Student: The target is a FAS1-like dehydratase domain-containing protein: MTVNTPQPRPGAAWNAVPRMGQGFFWQDLQVGQQLRTFRRTVTESDLVAFINATGMLEAIFIEEGYDGGAIAGRPVPGAMTYALIEGFILQSMIQGTGLAMLELHQKILGPVLVGDTIEALVEVTAIKPTSKGNRAVVTSRIEVFNQGHQKVMEYTAVRLLAGRS

The starting nanobody, numbered sequentially along its chain, is: EVQLVESGGGLVQPGRSLTLSCAASGFTLENGISGWYRQAPGKQRELVAAINGGVTNYADSVKGRFTISRDNAKNSIYLQMNSLRPEDTALYYCARLLASSSRLEEVWGQGTQVTVSS

The predicted pose of the binder on its target:
């Protein structure tokens, strides 16, 4: 019984095909530029998966009809809202170019409930090329809105981004 | 109060040029996305040109003829329209996405009419 050896990936011709979803290099961004994410409806399945994976099994999240909290309905953890929006940013804006998160400063401004649809506005507020390599420290302000256009979260992310060769 | 005010519209002959102005008050245009839109009779409003930080984009129908710019000192954006055609006849609006501490809203001007006719 022979084990199939993987074929080497094709070389220059394959690499000439543009990669789908390539993020921005720091040179592709400008201070003051805004970008928006797609929209995502938060489902109960998302909530259950997130609290199970993270251990955030607080009564407000797992007890139907829980009335000991400040918020009616089925709220999700603020950390979940942040993670879902970062999912958009990581897979798009900084796909293949995000090197590190350096600082995060976050304000939770309103609830997100199961059934809410969220999206974000991202503004580049600073770009500081590093003294080494072809990289920059890029600061962004992220504002998260629900389906009623109410701001539910805002945060500042300071990231190290790759440069274009 | 927040406000956008367009000016510079008028009646012009085909092939001529016109400059539209849009002044903002109550907020700054220096950052973010602002743009020019137009609506011809019986048609839906369409984007003409946008400026996003320093990045510009244009509708295919106006590329090479129209130029959007921003003057931060005057808190204004402009639309330079060259080689005007009858199909450019429309009510032109400027608009801005404005995120307050609590809400995301669009701010629209009242519009300025551009008529291109012999």
């Amino acid at each position: 019984m022979t084990v199939n050896t993987p074929q080497p990936r094709p070389g220059a011709a394959w690499n000439a095909v543009p990669r789908m979803g390539q993020g921005f290099f720091w040179q592709d961004l400008q201070v003051g530029q805004q970008l928006r994410t797609f929209r995502r409806t938060v489902t109960e399945s998302d909530l259950v998966a997130f609290i199970n994976a993270t251990g955030m099994l607080e009564a407000i999240f797992i007890e139907e009809g829980y009335d000991g909290g400040a918020i009616a309905g089925r709220p999700v953890p603020g950390a979940m809202t942040y993670a879902l929006i970062e999912g958009f940013i990581l897979q798009s804006m900084i796909q293949g170019t995000g090197l590190a998160m350096l600082e995060l400063h976050q304000k939770i401004l309103g609830p997100v409930l199961v059934g809410d649809t969220i999206e974000a506005l991202v503004e580049v507020t600073a770009i500081k090329p590093t003294s080494k390599g072809n990289r920059a420290v890029v600061t962004s302000r992220i504002e998260v809105f629900n389906q009623g256009h109410q701001k539910v979260m805002e945060y500042t992310a300071v990231r190290l981004l790759a440069g274009r060769s | 109060e927040v406000q956008l005010v367009e000016s510079g519209g008028g009646l012009v002959q085909p092939g001529r040029s016109l400059t539209l102005s849009c002044a903002a008050s109550g907020f700054t245009l220096e950052n973010g996305i602002s743009g020019w839109y137009r609506q011809a009779p019986g048609k839906q409003r369409e984007l003409v040109a946008a400026i996003n930080g320093g990045v510009t984009n244009y509708a295919d129908s106006v590329k090479g003829r129209f130029t959007i710019s921003r003057d931060n000192a005057k808190n204004s954006i402009y639309l330079q329209m060259n080689s005007l055609r009858p199909e450019d006849t429309a009510l032109y609006y400027c608009a801005r996405l404005l995120a307050s501490s609590s809400r995301l809203e669009e701010v629209w001007g009242q519009g300025t009419q551009v008529t291109v006719s012999s």

Tutor: Every structure and outcome here is a prediction from a modeled interface, not a measurement.

Student: What does the binder replacement G54E do?

Tutor: G54, in CDR2, hydrogen-bonds through its backbone to target Q30. Glutamate is predicted to be harmful. The variant has no reliable pose, so the reason is a guess: this spot may need glycine's small size or backbone freedom.

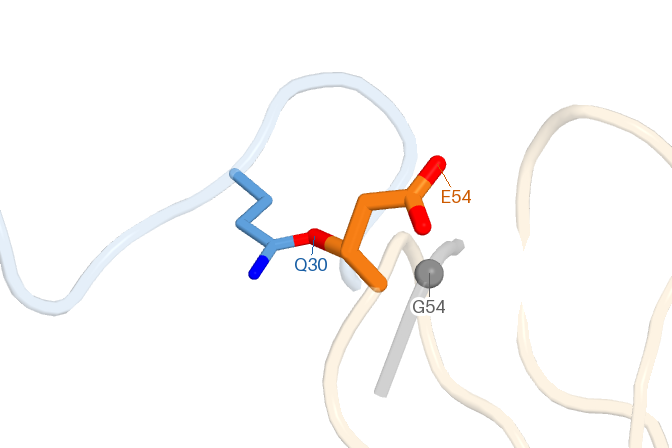
G54E beside target Q30, with the old residue in gray, the new in orange and the target in blue. Here and below, any dashes link polar atoms that lie close in one sampled model; a bond that most other predictions lack is treated as absent in the text.

Student: And V55N, next door?

Tutor: V55 rests against target Q30. The calculation disfavors asparagine, so the start remains the working design. No clear binding mode emerges; a polar amide may be a poor substitute for valine's packing.

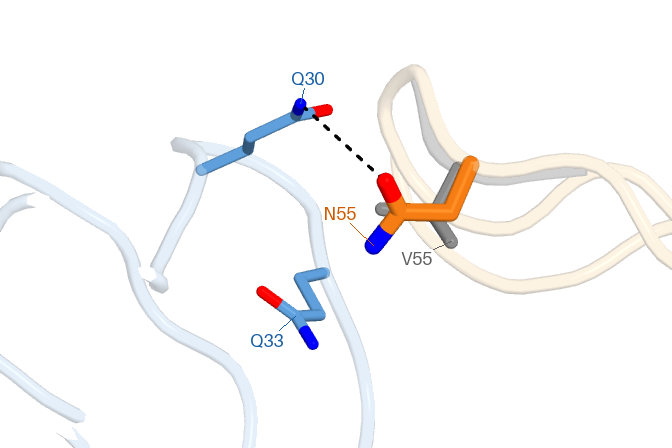
V55N with target Q30 and Q33.

Student: What about S101G in CDR3?

Tutor: S101 only grazes target L109 and K151. Glycine is predicted to stabilize the complex and joins the working design. The backbones of binder G101 and A99 now hydrogen-bond to target K151, while that of S100 lets go. Glycine's flexibility probably helps the loop settle around the lysine.

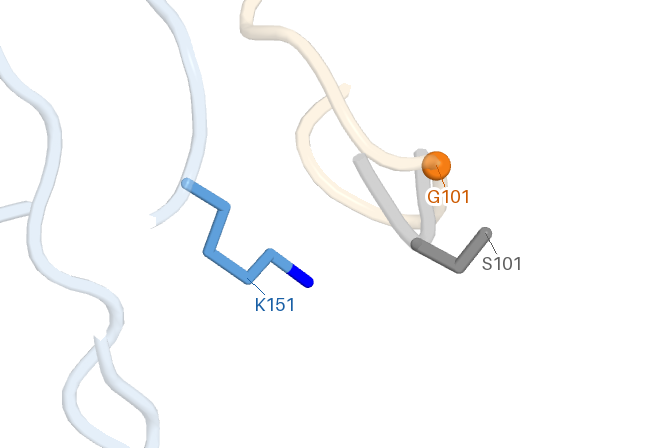
S101G near target K151.

Student: How does G54R fare on that background?

Tutor: Here G54 just brushes target Q30. Arginine is computed to be strongly unfavorable, with no dependable pose. Since both charges do worse than glycine, size or backbone shape is a likelier cause than charge.

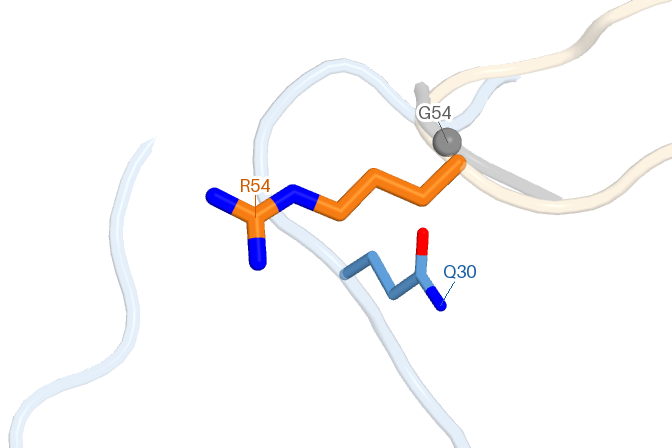
G54R beside target Q30.

Student: What happens with L104Q?

Tutor: L104, in CDR3, lies against target F145 and shares a backbone hydrogen bond with target H149. The variant is much less likely to bind, by the model. Its placement is uncertain, but polar glutamine presumably covers the aromatic ring less well than leucine.

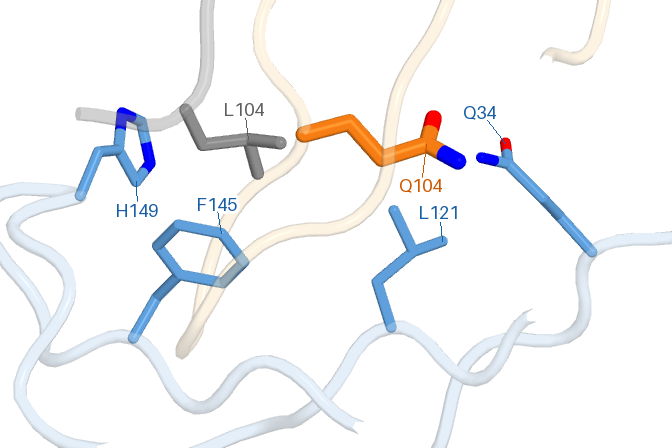
L104Q laid onto the earlier pose, with target Q34, L121, F145 and H149.

Student: And N52A, back in CDR2?

Tutor: N52 nestles against target Q33 and Q34 and hydrogen-bonds to the backbone of Q34. Alanine is predicted to be very harmful, and no convincing complex forms. It has no amide, so a likely anchor on this target strand is gone.

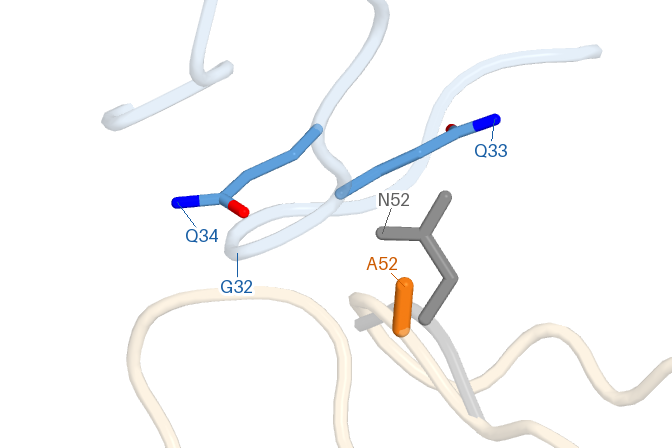
N52A laid onto the earlier pose, with target G32, Q33 and Q34.

Student: What about N52Q, which keeps an amide?

Tutor: This trial alters the same contact with target Q33 and Q34. It is strongly disfavored by the calculation, again without a settled pose. The extra methylene may push the amide past its backbone partner.

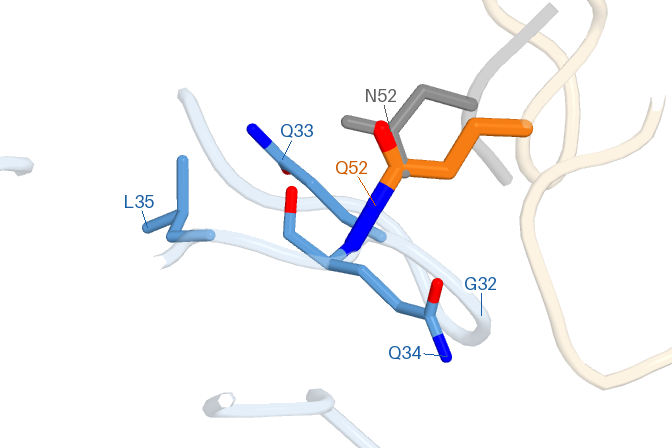
N52Q with target G32, Q33, Q34 and L35.

Student: And the shorter N52S?

Tutor: A hydroxyl replaces the amide that reaches target Q34. This is predicted to destabilize the complex greatly, leaving the pose unresolved. Serine may be too short, which suggests that the site needs both asparagine's reach and its chemistry.

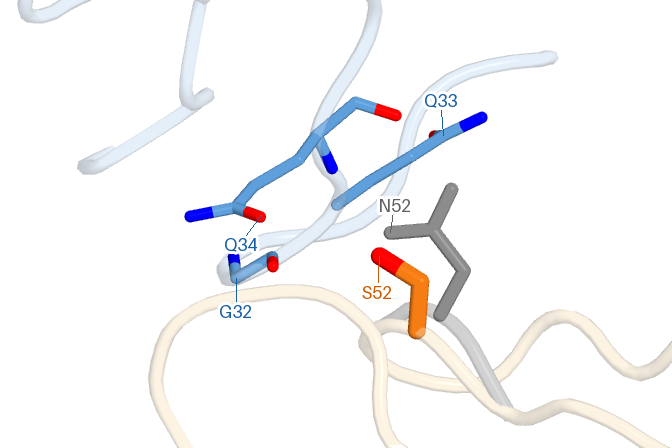
N52S laid onto the earlier pose, with target G32, Q33 and Q34.

Student: What does I33F do in CDR1?

Tutor: I33 hydrogen-bonds through its backbone to target Q34. Phenylalanine is favored by the calculation and is carried forward. It makes the same bond, so the contacts don't explain the gain.

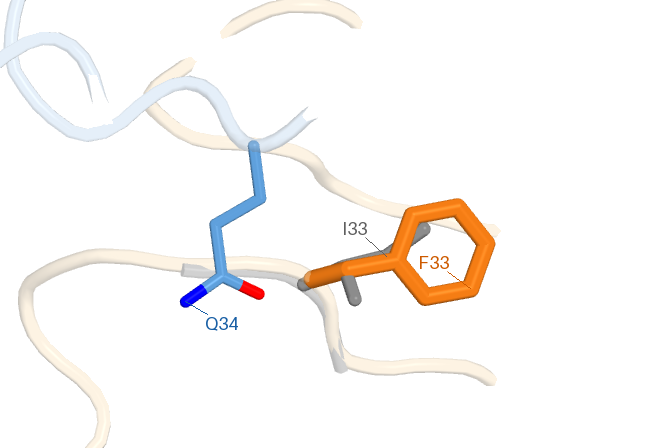
I33F beside target Q34.

Student: With F33 in place, how does N52A fare?

Tutor: N52 still lies against target Q33 and Q34, bonded to the latter's backbone. Alanine is again computed to be highly unfavorable, with no trustworthy pose. Binder F33 apparently cannot make up for the missing amide.

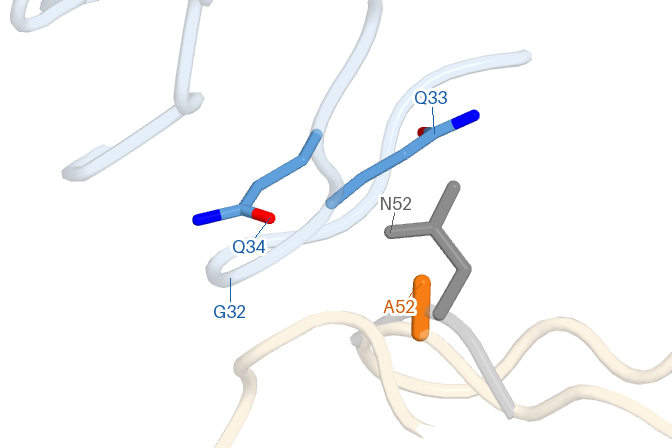
N52A in the F33 design, laid onto the earlier pose by target G32, Q33 and Q34.

Student: And V55N in this setting?

Tutor: V55 still leans on target Q30. Asparagine makes the design less likely to bind, by the model. This time it hydrogen-bonds to Q30 through backbone and side chain, but binder N52 loses its packing against target Q34, and binder E30 comes near the like-charged target E123. Those costs may outweigh the new bonds, which must also compete with water.

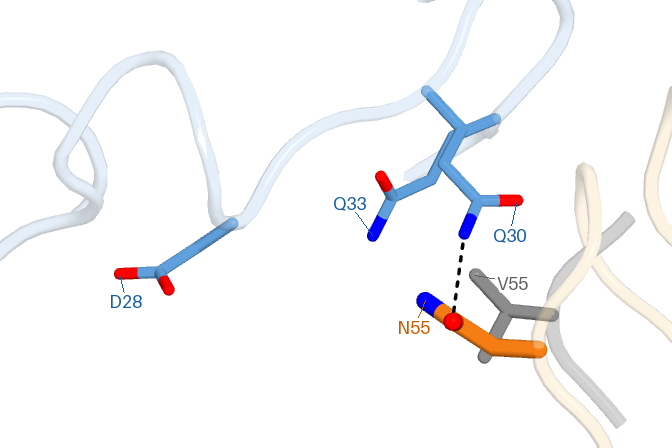
V55N with target D28, Q30 and Q33.

Student: What about N31T?

Tutor: N31, in CDR1, sits against target G32. Threonine is predicted to be helpful and enters the working design. It keeps that contact and adds a hydrogen bond to target E123, while binder R103 gains packing against target Q150. Its short, branched side chain plausibly holds the hydroxyl where the carboxylate can accept a bond.

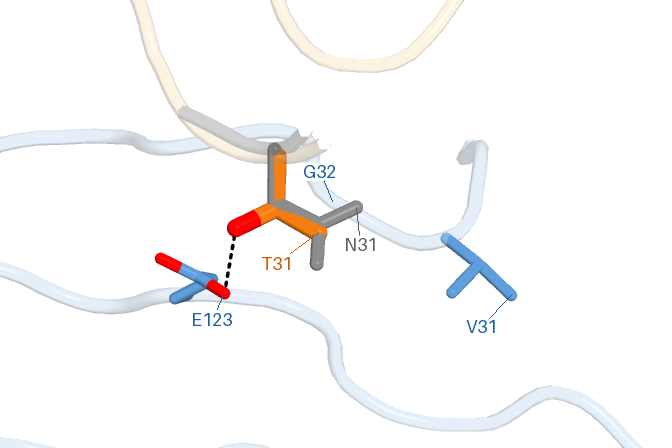
N31T with target V31, G32 and E123.

Student: And T31Q at that same position?

Tutor: T31 touches target G32 and bonds to target E123. The calculation disfavors glutamine, so threonine stays. The G32 contact survives, but the E123 bond disappears, as does binder A99's packing against target F145. With both amides ranking below threonine, a compact hydroxyl-bearing residue seems the better fit.

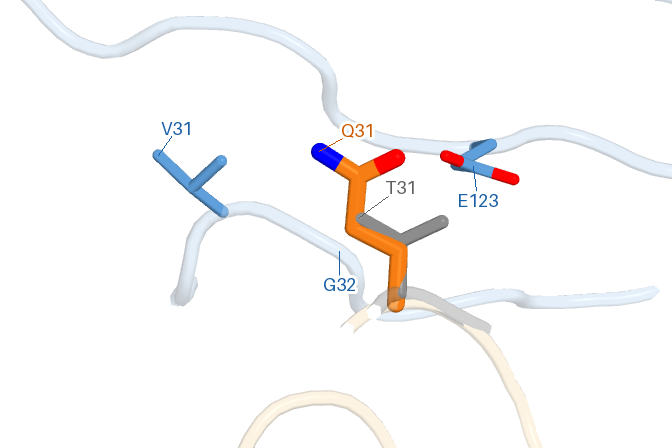
T31Q with target V31, G32 and E123.

Student: What does L97V do in CDR3?

Tutor: L97 touches target L121 in the starting design but has no consistent target contact in the working design. Valine is computed to be favorable and is kept. It has no lasting contact either. Elsewhere, binder L104 gains packing against target H149, while binder T31 loses its bond to target E123 and binder R103 its packing against target Q150. The effect may be indirect, with the smaller residue letting CDR3 reseat.

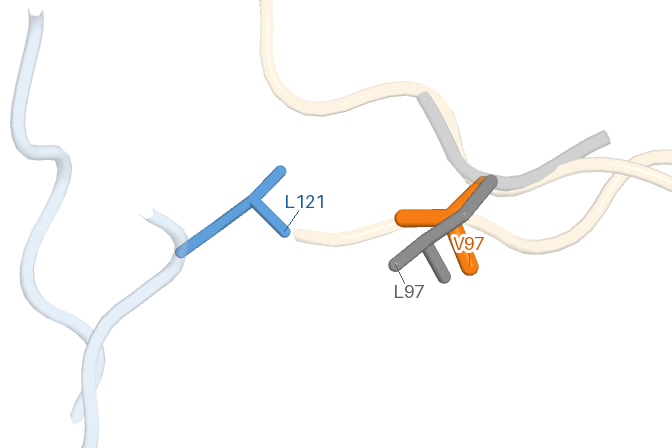
L97V near target L121.

Student: How about L104F?

Tutor: L104 now presses against target F145 and H149 and retains its backbone bond to H149. Phenylalanine is predicted to destabilize the complex. All those contacts persist, so they offer no explanation; perhaps a rigid ring fits this patch less comfortably than leucine.

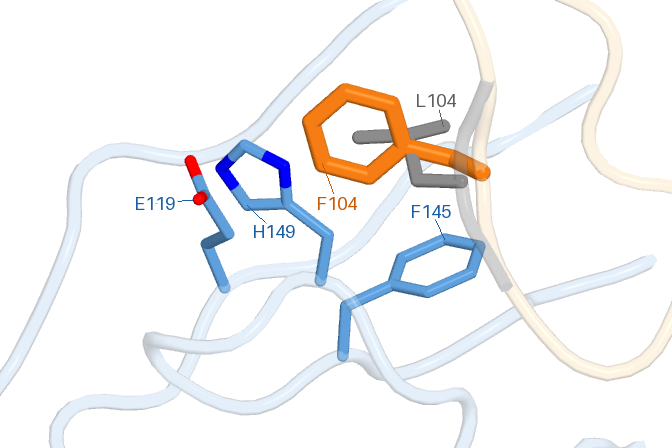
L104F with target E119, F145 and H149.

Student: And S100Y, in the same loop?

Tutor: S100 makes only glancing contact with target E143 and K151. Tyrosine is predicted to be harmful. It finds no stable partner, binder A99 and G101 lose their backbone bonds to target K151, and binder L104 stops packing against target H149. The bulky ring probably changes the loop's shape.

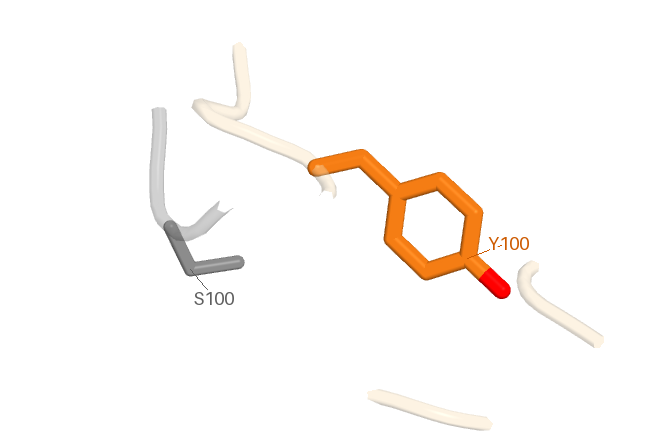
S100Y, with the old binder laid onto the new pose and no target residue near enough to draw.

Student: What happens with V55H?

Tutor: Valine's partner is still target Q30. Histidine is predicted to be harmless but no better, so the working design keeps valine. H55 lies against target Q30 and Q33 and hydrogen-bonds to the backbone of target D28, while binder L104 loses its packing against target H149. The gains and the loss may roughly cancel.

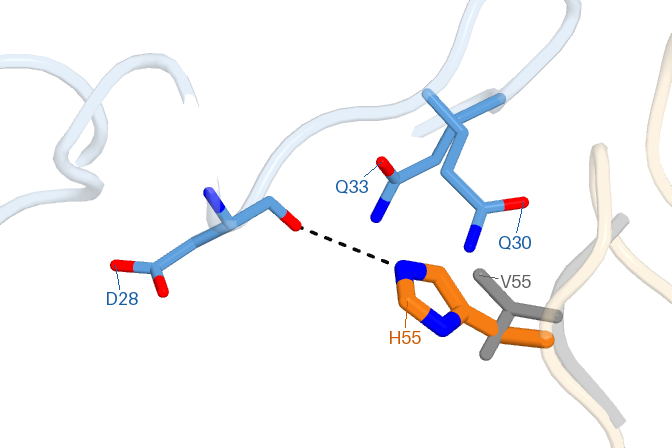
V55H with target D28, Q30 and Q33.

Student: And G32N in CDR1?

Tutor: The binder's G32 forms a backbone-to-backbone hydrogen bond with the target's own G32. Asparagine is heavily disfavored by the calculation, and the binder cannot be placed with confidence. Such a close approach of backbones may leave no room for a side chain.

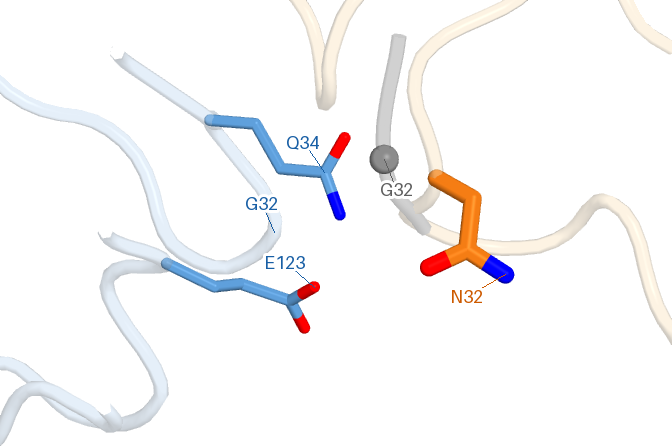
Binder G32N laid onto the earlier pose, with target G32, Q34 and E123.

Student: Which design ranks highest overall?

Tutor: The one carrying N31T/I33F/L97V/S101G, which has a confidently predicted interface and is far more likely to bind than the start, by the model: EVQLVESGGGLVQPGRSLTLSCAASGFTLETGFSGWYRQAPGKQRELVAAINGGVTNYADSVKGRFTISRDNAKNSIYLQMNSLRPEDTALYYCARVLASGSRLEEVWGQGTQVTVSS

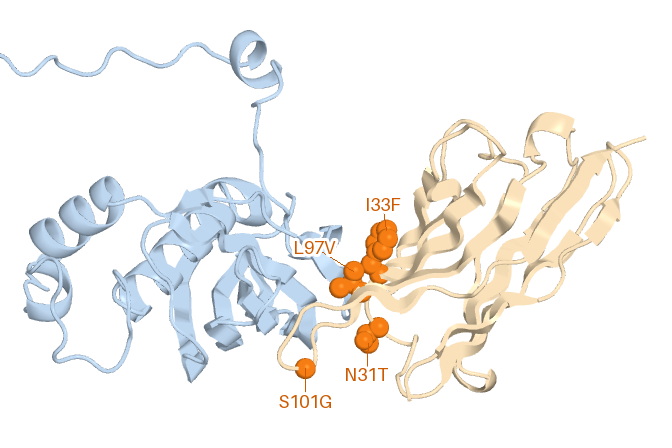
The final complex, with the target pale blue, the binder pale orange and side chains that differ from the start as orange spheres.

Student: So what does this target want from a binder?

Tutor: The predictions favor backbone hydrogen bonds along two stretches of the target, supported by modestly sized side chains.

Along target Q30 to Q34, they favor glycine at binder positions 32 and 54, and asparagine at 52, whose amide reaches the strand's backbone. Threonine is preferred at binder position 31, although its bond to target E123 does not persist, and phenylalanine at 33, for reasons the contacts leave open. Valine or histidine at 55 can cover target Q30.

Along target F145 to K151, they favor leucine at binder position 104, against target F145 and H149. Binder A99, G101 and S102 offer their backbones to target K151, and binder R103 bonds to the backbone of target G148. Glycine at 101 and valine at 97 seem to help this loop sit well.

The predictions argue against long, charged residues at binder position 54, asparagine at 32 or 55, glutamine at 31, tyrosine at 100, and glutamine or phenylalanine at 104. At 52, alanine, serine and even the closely related glutamine all carry a large predicted cost.